The target is ribosomal RNA small subunit methyltransferase G from Actinomycetota.

Target sequence: MKPLLKQYVAAVRGGPHGLFSRGDLERLDAHALDGAAGADALAERGVRSLVDIGSGGGVPGLPLAIEMPHAHVHLVESQGWKCEFLLACARALDLDSRVTVHQSRAEEAVAVIGRESLDAGVARAVAAPAIVAEYLSPFVRVGGTLLMWSTSAQAADLDPDPGRRRLGLGDVEVIAVESPLRDSAVLIAWPKIAPCDEAIPRRNGVAARKPLK

Starting minibinder sequence: GIDPDNVKQFAVFPDRKDPSKALVYLFYVEDGKWKAAEKSVPVPNKQEDDLLSASQSPDDKSKAVLTVKRPDGSEQKIEIPISDFKIPDWKIN

The two are predicted to dock like this:
């Protein structure tokens, strides 16, 4: 594990309560490596800017910032104390020139960051893939990518068109990855092939309560 | 100054400018908003595998305690007055 990624793990281990569960705290090295596992897929797609929604303790966004020194990473988190931690962590790791922390809900951050302005959107363990796709798509430019951490079982259960056309998404790609955290680890990649429907993002919370079909 | 009654959480990082020190953050609430303050703290005989954490002193709310757990299981505690922490020059969007 790279020295800077070890330093991130140490910061989380000694950090505020509530960033990770007790069980996850025992496996922080595995969580950091799991987050970092997306870096090659993003780099191969030429990603130089990305948003991470619901980052919590900073996975995958901070591991990705460490592994992708040429990328700018936007961290979107609604809880103030988590935002303060994320920025303190980025500063302590000398990442603050390439990491921006937004205290916001994902729906509201689209206007601040810029609609369809980024190369990629990422998320891990936030919600079901269809819901996450709705949160991420309005951030991502045509020609960009949504990337989600998942399992082969969850990927096999994907609805072929769970509102995908309204989100401007093409055919899903399932990328197998090595992860110390999860058996059968995959990344679910959706190419952004067209603009997102003007109604997206919907009002706060609607994506989760009434997922697109 | 930081009101010790408003301090809620801590984080500890290696100090990248000086490997013999730890960079301690505290997180507090002022006027309904979360804020952070920092202090770089010397750690005697600091080791790479030390486990570092921080908390408010249970005996004196005006002090933070940096706990250093050594690889052999021994512990050292270092007290830091909360008045020694400074607010960093940064912004959350």
């Amino acid at each position: 594990m790279k020295p800077l990624l070890k330093q991130y793990v140490a910061a989380v281990r000694g950090g505020p309560h509530g960033l990770f569960s007790r069980g996850d705290l025992e496996r922080l090295d595995a969580h950091a490596l799991d987050g970092a596992a997306g870096a090659d897929a993003l780099a191969e797609r030429g990603v130089r800017s990305l948003v991470d929604i619901g980052s919590g303790g900073g996975v995958p966004g901070l591991p990705l910032a460490i592994e992708m020194p040429h990328a700018h990473v936007h961290l979107v988190e609604s809880q103030g104390w988590k935002c303060e931690f994320l920025l303190a962590c980025a500063r302590a790791l000398d990442l603050d020139s390439r990491v921006t922390v937004h205290q916001s809900r994902a729906e509201e951050a689209v206007a601040v960051i810029g609609r369809e302005s980024l190369d990629a959107g990422v998320a891990r363990a936030v919600a079901a893939p269809a819901i996450v796709a709705e949160y991420l798509s309005p951030f991502v430019r045509v020609g960009g990518t949504l990337l989600m951490w998942s399992t082969s079982a969850q990927a096999a259960d994907l609805d072929p068109d769970p509102g995908r056309r309204r989100l401007g998404l093409g055919d899903v790609e399932v990328i197998a990855v090595e992860s110390p955290l999860r058996d059968s680890a995959v990344l679910i990649a959706w190419p952004k092939i067209a603009p997102c429907d003007e109604a997206i993002p919907r009002r706060n919370g609607v994506a989760a309560r009434k997922p697109l079909k | 100054g930081i009101d010790p009654d408003n301090v809620k959480q801590f984080a500890v990082f290696p100090d990248r400018k000086d490997p013999s020190k730890a960079l301690v953050y505290l997180f507090y609430v002022e006027d309904g908003k979360w804020k952070a303050a920092e202090k770089s703290v010397p750690v005697p005989n600091k080791q790479e595998d030390d486990l570092l954490s921080a908390s408010q002193s249970p005996d004196d709310k005006s002090k933070a305690v940096l706990t250093v757990k050594r690889p052999d299981g021994s512990e050292q505690k270092i007290e830091i007055p909360i008045s020694d922490f400074k607010i960093p020059d940064w912004k959350i969007n």

All structures and effects described here come from computation, not from experiment.

## Trial 1: Positions 25 and 93

Substituting Tyr25 to Leu and Asn93 to Asp probably leaves the binder holding the target far less tightly. Originally, Tyr25 on strand 2 rests against target Ala88, and the terminal Asn93 forms backbone hydrogen bonds with target Val101 and Gln103. The variant cannot be placed reliably, so its contacts are unknown. The starting design remains the current lead.

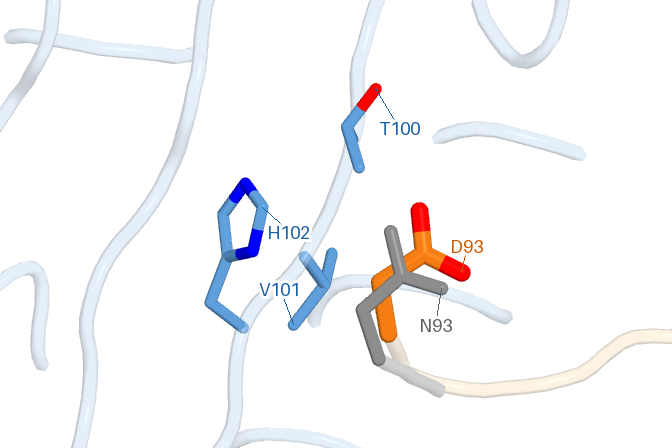
Asn93 to Asp, with the old side chain gray, the new one orange, and target Thr100, Val101 and His102 blue. Throughout, dashed lines are the polar contacts of just the one model drawn; some don't hold up in repeat predictions, and the text doesn't count them.

## Trial 2: Positions 25 and 83

On this prediction, Tyr25 to Phe with Ser83 to Glu would make binding stronger. Without its hydroxyl, the ring keeps target Ala88 and also meets Arg91. Loop position 83 has no lasting contact in either form, so Phe25 is the likelier contributor, though its effect is not isolated. Both substitutions enter the current lead.

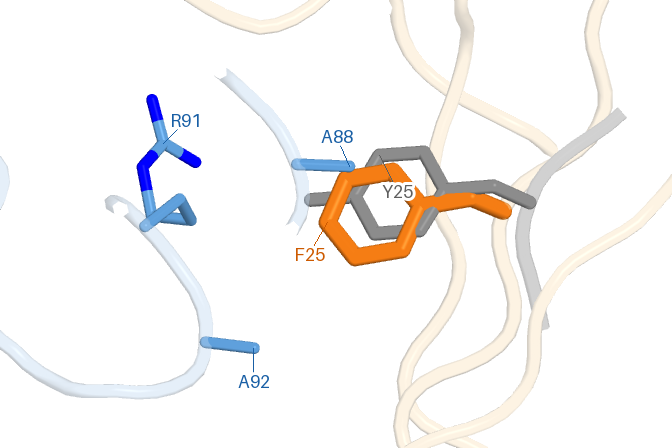
Tyr25 to Phe beside target Ala88, Arg91 and Ala92.

## Trial 3: Positions 23 and 27

Leu23 to Ile with Phe27 to Gln is likely detrimental to binding relative to the current lead. On strand 2, Ile23 loses leucine's contact with target Ala92. Gln27 touches target Trp81 and hydrogen-bonds to its backbone, but gives up the ring's packing against Pro16, Glu84, Phe85 and Ala88, plausibly a poor exchange.

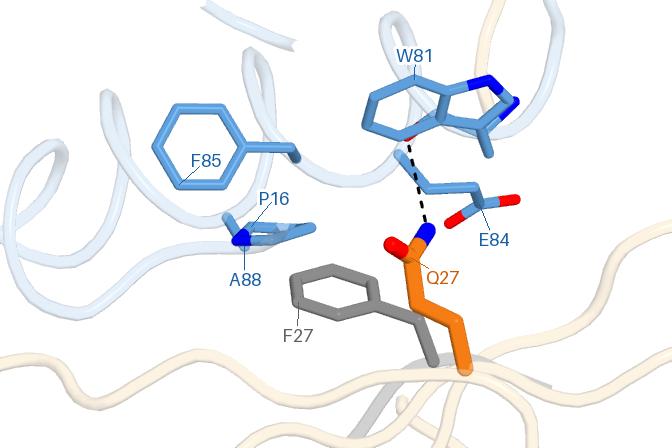
Phe27 to Gln among target Pro16, Trp81, Glu84, Phe85 and Ala88.

## Trial 4: Positions 9 and 25

In terms of predicted binding, Gln9 to Trp with Phe25 to Leu is a large step backward. In the current lead, Gln9 on strand 1 touches target Pro16 and hydrogen-bonds to the His17 backbone, while Phe25 covers target Ala88 and Arg91. No dependable complex emerges. Leu25, shared with trial 1, is suspect but unproven.

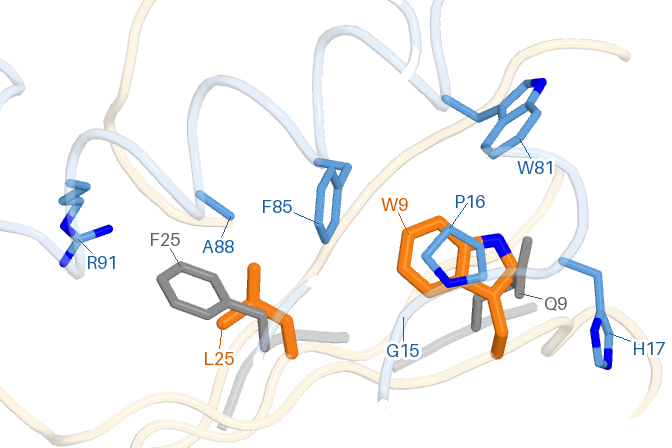
Gln9 to Trp and Phe25 to Leu near target Pro16, His17, Ala88 and Arg91.

## Trial 5: Positions 34 and 92

With Trp34 to Phe and Ile92 to Gln in place, the binder is predicted to fall far short of the current lead. On strand 3, the smaller ring keeps target Trp81 but loses Gly80. In the terminal loop, polar Gln92 keeps target Leu87 and adds Thr100, but leaves Cys83, Glu84 and Gln103. Either loss of packing could be responsible.

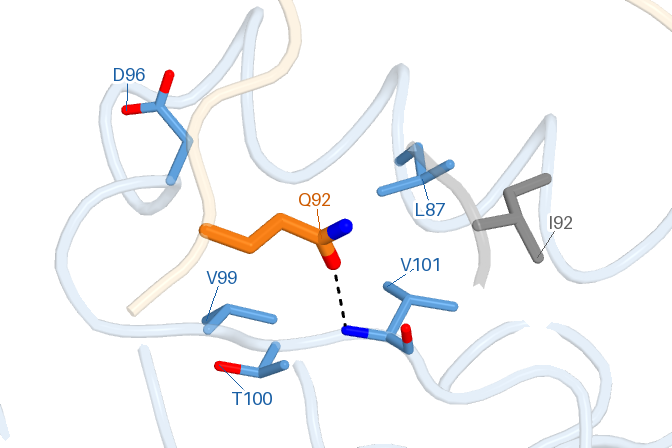
Ile92 to Gln near target Leu87, Thr100 and Val101, with the old binder superimposed on the new pose.

## Trial 6: Positions 16 and 89

With Arg16 to Leu and Asp89 to Phe, both in loops, modelled binding is about the same as for the current lead. Leu16 retains target Leu4 and Leu93 but loses the salt bridge to Asp94, suggesting that the charge is dispensable. Asp89 grazes target Arg91, whereas Phe89 finds no stable partner. Neither substitution is kept.

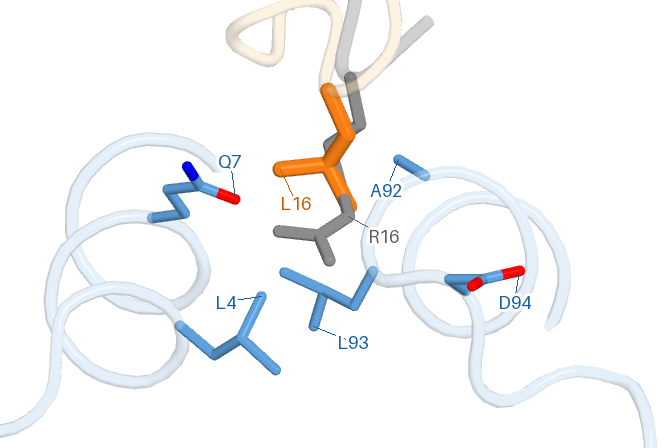
Arg16 to Leu beside target Leu4, Leu93 and Asp94.

## Trial 7: Positions 10 and 38

Phe10 to Glu with Glu38 to Asp probably loosens the binder's hold. Position 10 on strand 1 only brushes target Gly14, Gly15 and Pro16 in either form. On strand 3, Asp38 loses glutamate's salt bridge to target Arg91, presumably because it is a methylene shorter. Either substitution may contribute.

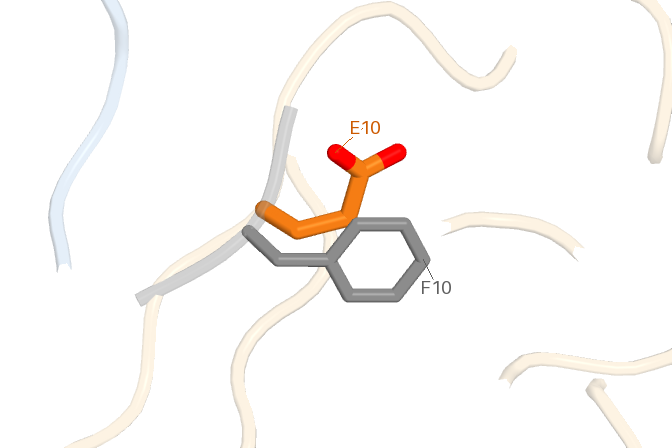
Phe10 to Glu, with no target residue near enough to be drawn.

## Trial 8: Position 34

On this prediction, Trp34 to Leu would make binding much weaker. The indole lies against target Gly80 and Trp81, and with leucine no reliable binding arrangement is found. A broad, flat ring may suit the helix surface that glycine leaves exposed.

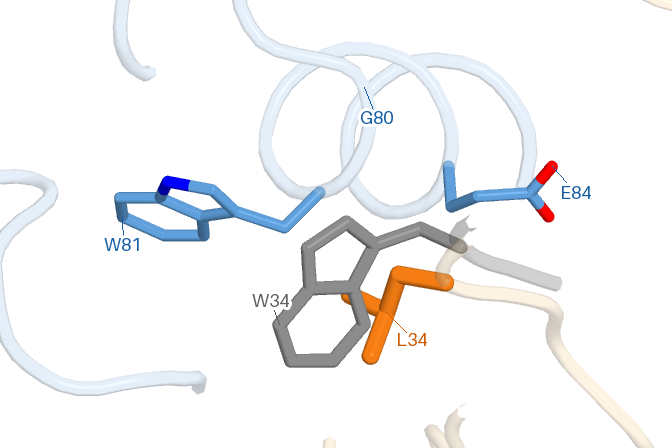
Trp34 to Leu beside target Gly80, Trp81 and Glu84.

## Trial 9: Positions 14 and 16

Pro14 to Thr with Arg16 to Tyr is likely neutral for binding relative to the current lead. On strand 1, Thr14 trades proline's contact with target Gln7 for a glancing one with Ala92. Tyr16 leaves target Leu4 and Leu93 for Ala92 and replaces the Asp94 salt bridge with a hydrogen bond, which may compensate. Neither is carried forward.

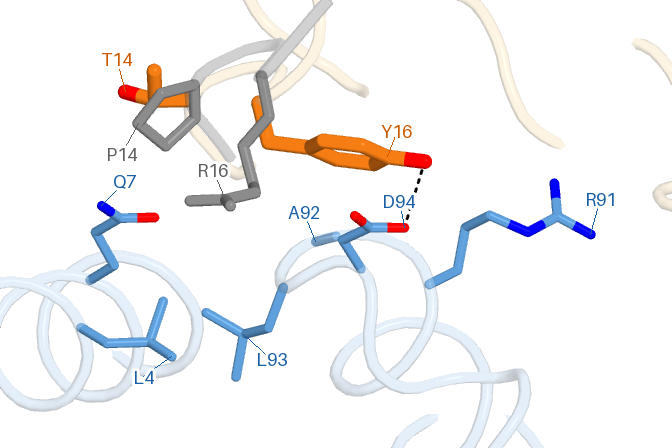
Pro14 to Thr and Arg16 to Tyr near target Gln7, Ala92 and Asp94.

## Trial 10: Position 16

For predicted binding, Arg16 to Thr is a step backward from the current lead. Threonine loses target Leu4, Leu93 and Asp94 and merely skims Gln7 and Ala92. Since leucine and tyrosine are tolerated in their paired trials, reach seems to matter more here than charge.

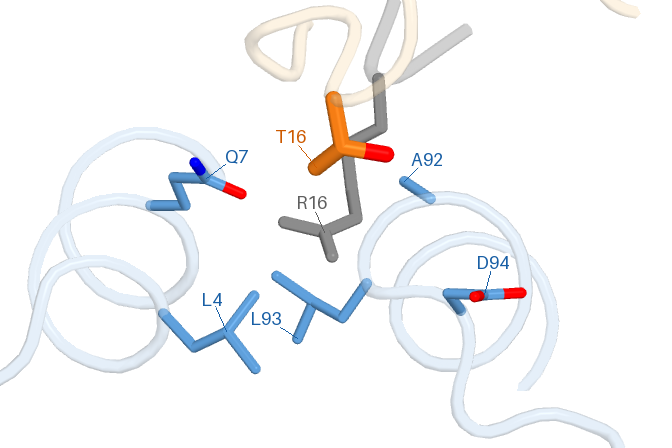
Arg16 to Thr with target Leu4, Gln7, Ala92, Leu93 and Asp94.

## Trial 11: Position 10

With Phe10 to Asn in place, the binder is expected to underperform the current lead. Both residues make only marginal contact with target Gly14, Gly15 and Pro16, so the contacts do not explain the loss. Phenylalanine may better support the binder's own strand.

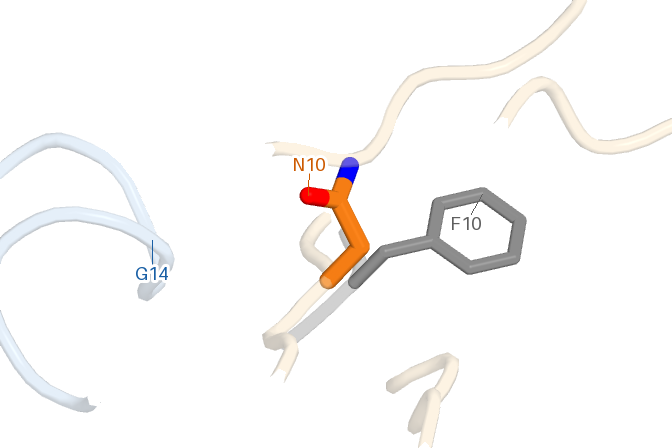
Phe10 to Asn near target Gly14.

## Trial 12: Position 13

With Phe13 to Tyr, computed binding is far weaker than for the current lead. This strand 1 ring keeps target Ala11, Ala88 and Ala92 but loses Cys89. Binder Trp90 also loses its hydrogen bond to target Glu84. The added hydroxyl probably fits poorly in the largely nonpolar site.

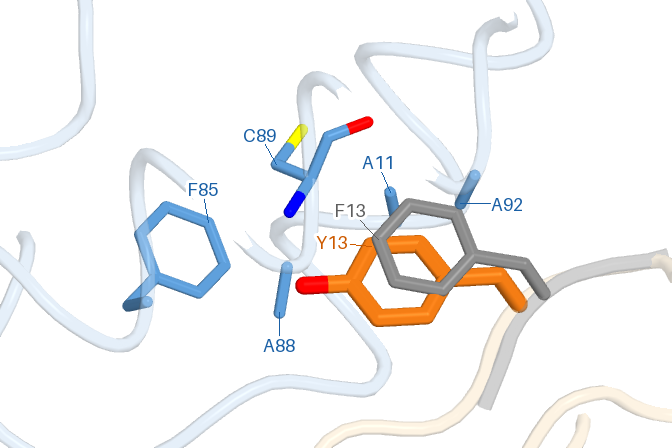
Phe13 to Tyr among target Ala11, Phe85, Ala88, Cys89 and Ala92.

## Trial 13: Position 88

Pro88 to Asn probably leaves the binder gripping the target more tightly. Either loop residue only grazes target Arg91, so local contacts offer no explanation. Elsewhere, binder Phe13 gains target Leu93, while binder Phe27 loses target Pro16. Removing proline's constraint may let the loop settle differently. Asn88 joins the current lead.

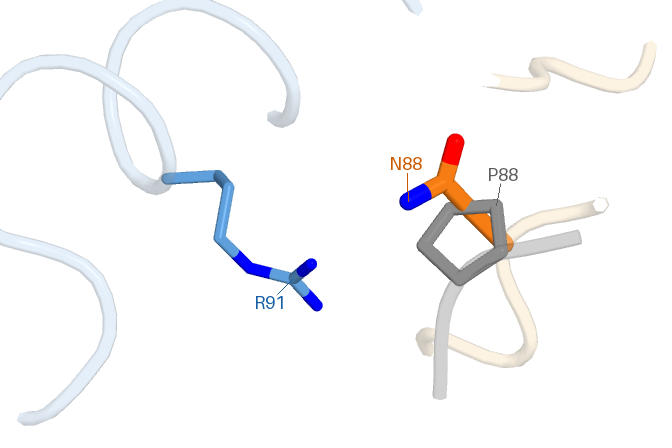
Pro88 to Asn near target Arg91.

## Trial 14: Position 23

On this prediction, Leu23 to Phe would weaken binding greatly. Its contact with target Ala92 disappears, and binder Phe25 and Phe27 lose target Arg91 and Ala88, respectively. Isoleucine also misses Ala92 in trial 3, suggesting that leucine's shape matters beyond its hydrophobicity.

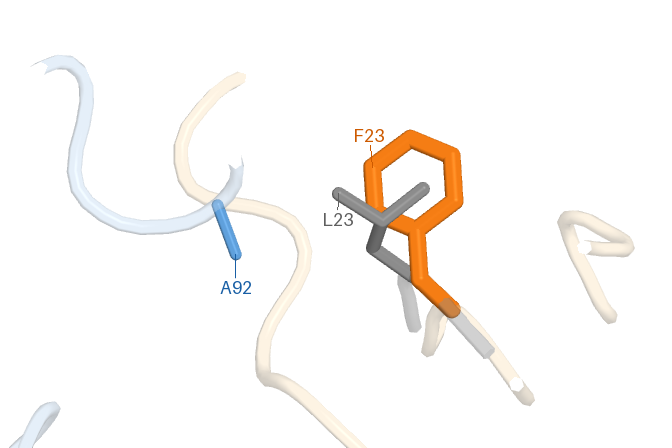
Leu23 to Phe near target Ala92.

## Trial 15: Position 34

Trp34 to Val is likely detrimental to binding relative to the current lead. Valine still meets target Gly80 and Trp81 and adds Glu84, but presumably covers less surface than the indole. The contacts do not explain why the penalty is milder than leucine's.

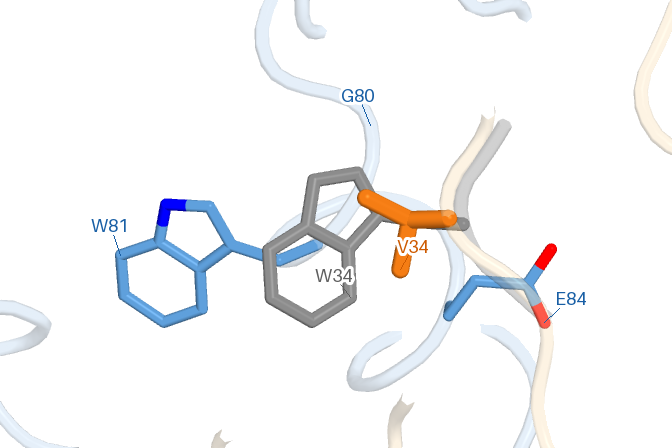
Trp34 to Val beside target Gly80, Trp81 and Glu84.

## Trial 16: Position 11

In terms of predicted binding, binder Ala11 to Leu is an improvement over the current lead. From strand 1, alanine reaches only target Phe85, whereas leucine also reaches target Ala11 and Pro16, apparently filling spare nonpolar space. Leu11 is carried forward.

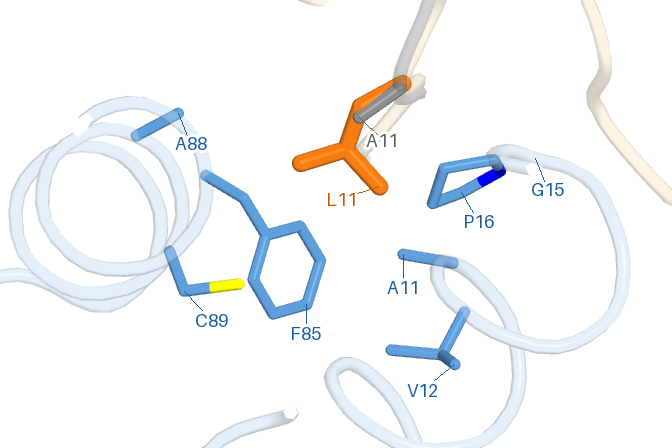
Binder Ala11 to Leu among target Ala11, Pro16 and Phe85.

## Trial 17: Position 13

With Phe13 to Tyr, now alongside Leu11 and Asn88, the binder is predicted to trail the current lead by a wide margin. Phe13 contacts target Gln7, Ala11, Cys89, Ala92 and Leu93, but the tyrosine variant has no trustworthy placement. As in trial 12, the hydroxyl appears unwelcome.

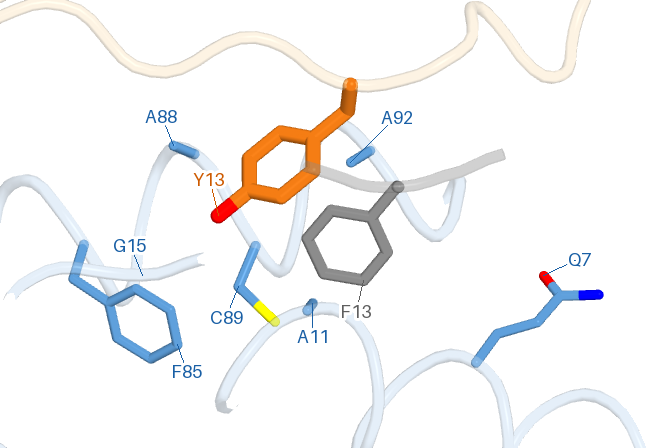
Phe13 to Tyr among target Gln7, Ala11, Cys89 and Ala92.

## The resulting design

The best design comes from trial 16 and carries Ala11 to Leu, Tyr25 to Phe, Ser83 to Glu and Pro88 to Asn. It is predicted to bind far better than the starting design, with a confidently modelled interface.

Final sequence: GIDPDNVKQFLVFPDRKDPSKALVFLFYVEDGKWKAAEKSVPVPNKQEDDLLSASQSPDDKSKAVLTVKRPDGSEQKIEIPIEDFKINDWKIN

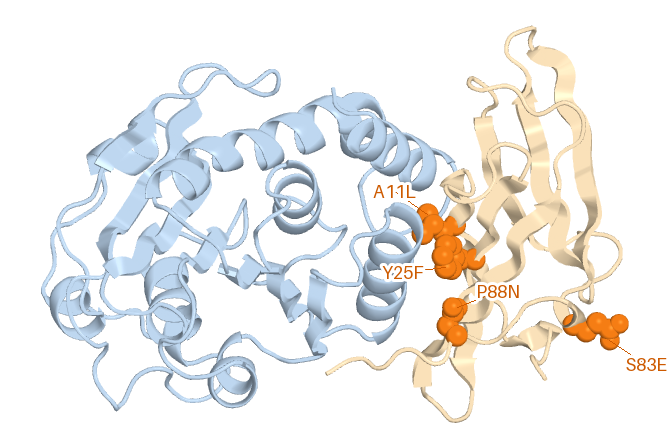
The final complex, with the target pale blue, the binder pale orange and the substituted side chains as orange spheres.

The predictions favor a closely fitted hydrophobic sheet against the target's helices. On the binder, this means leucine at 11 and 23, phenylalanine at 13, 25 and 27, and tryptophan at 34 over target Gly80 and Trp81. Position 16 appears to need enough reach to pack near target Leu93 or Asp94, but not necessarily a charge.

Around this core, the favored design keeps binder Gln9 bonded to the target His17 backbone and binder Glu38 paired with target Arg91. Its tail packs through Trp90 and Ile92 and pairs backbones through Asn93, although no trial isolates these residues. Nearby, asparagine is preferred to proline at 88.

The predictions argue against a hydroxyl on the ring at 13, phenylalanine at 23, smaller side chains at 34, threonine at 16 and polar residues at 10. Paired substitutions also cast doubt on leucine at 25 and glutamine at 27 or 92.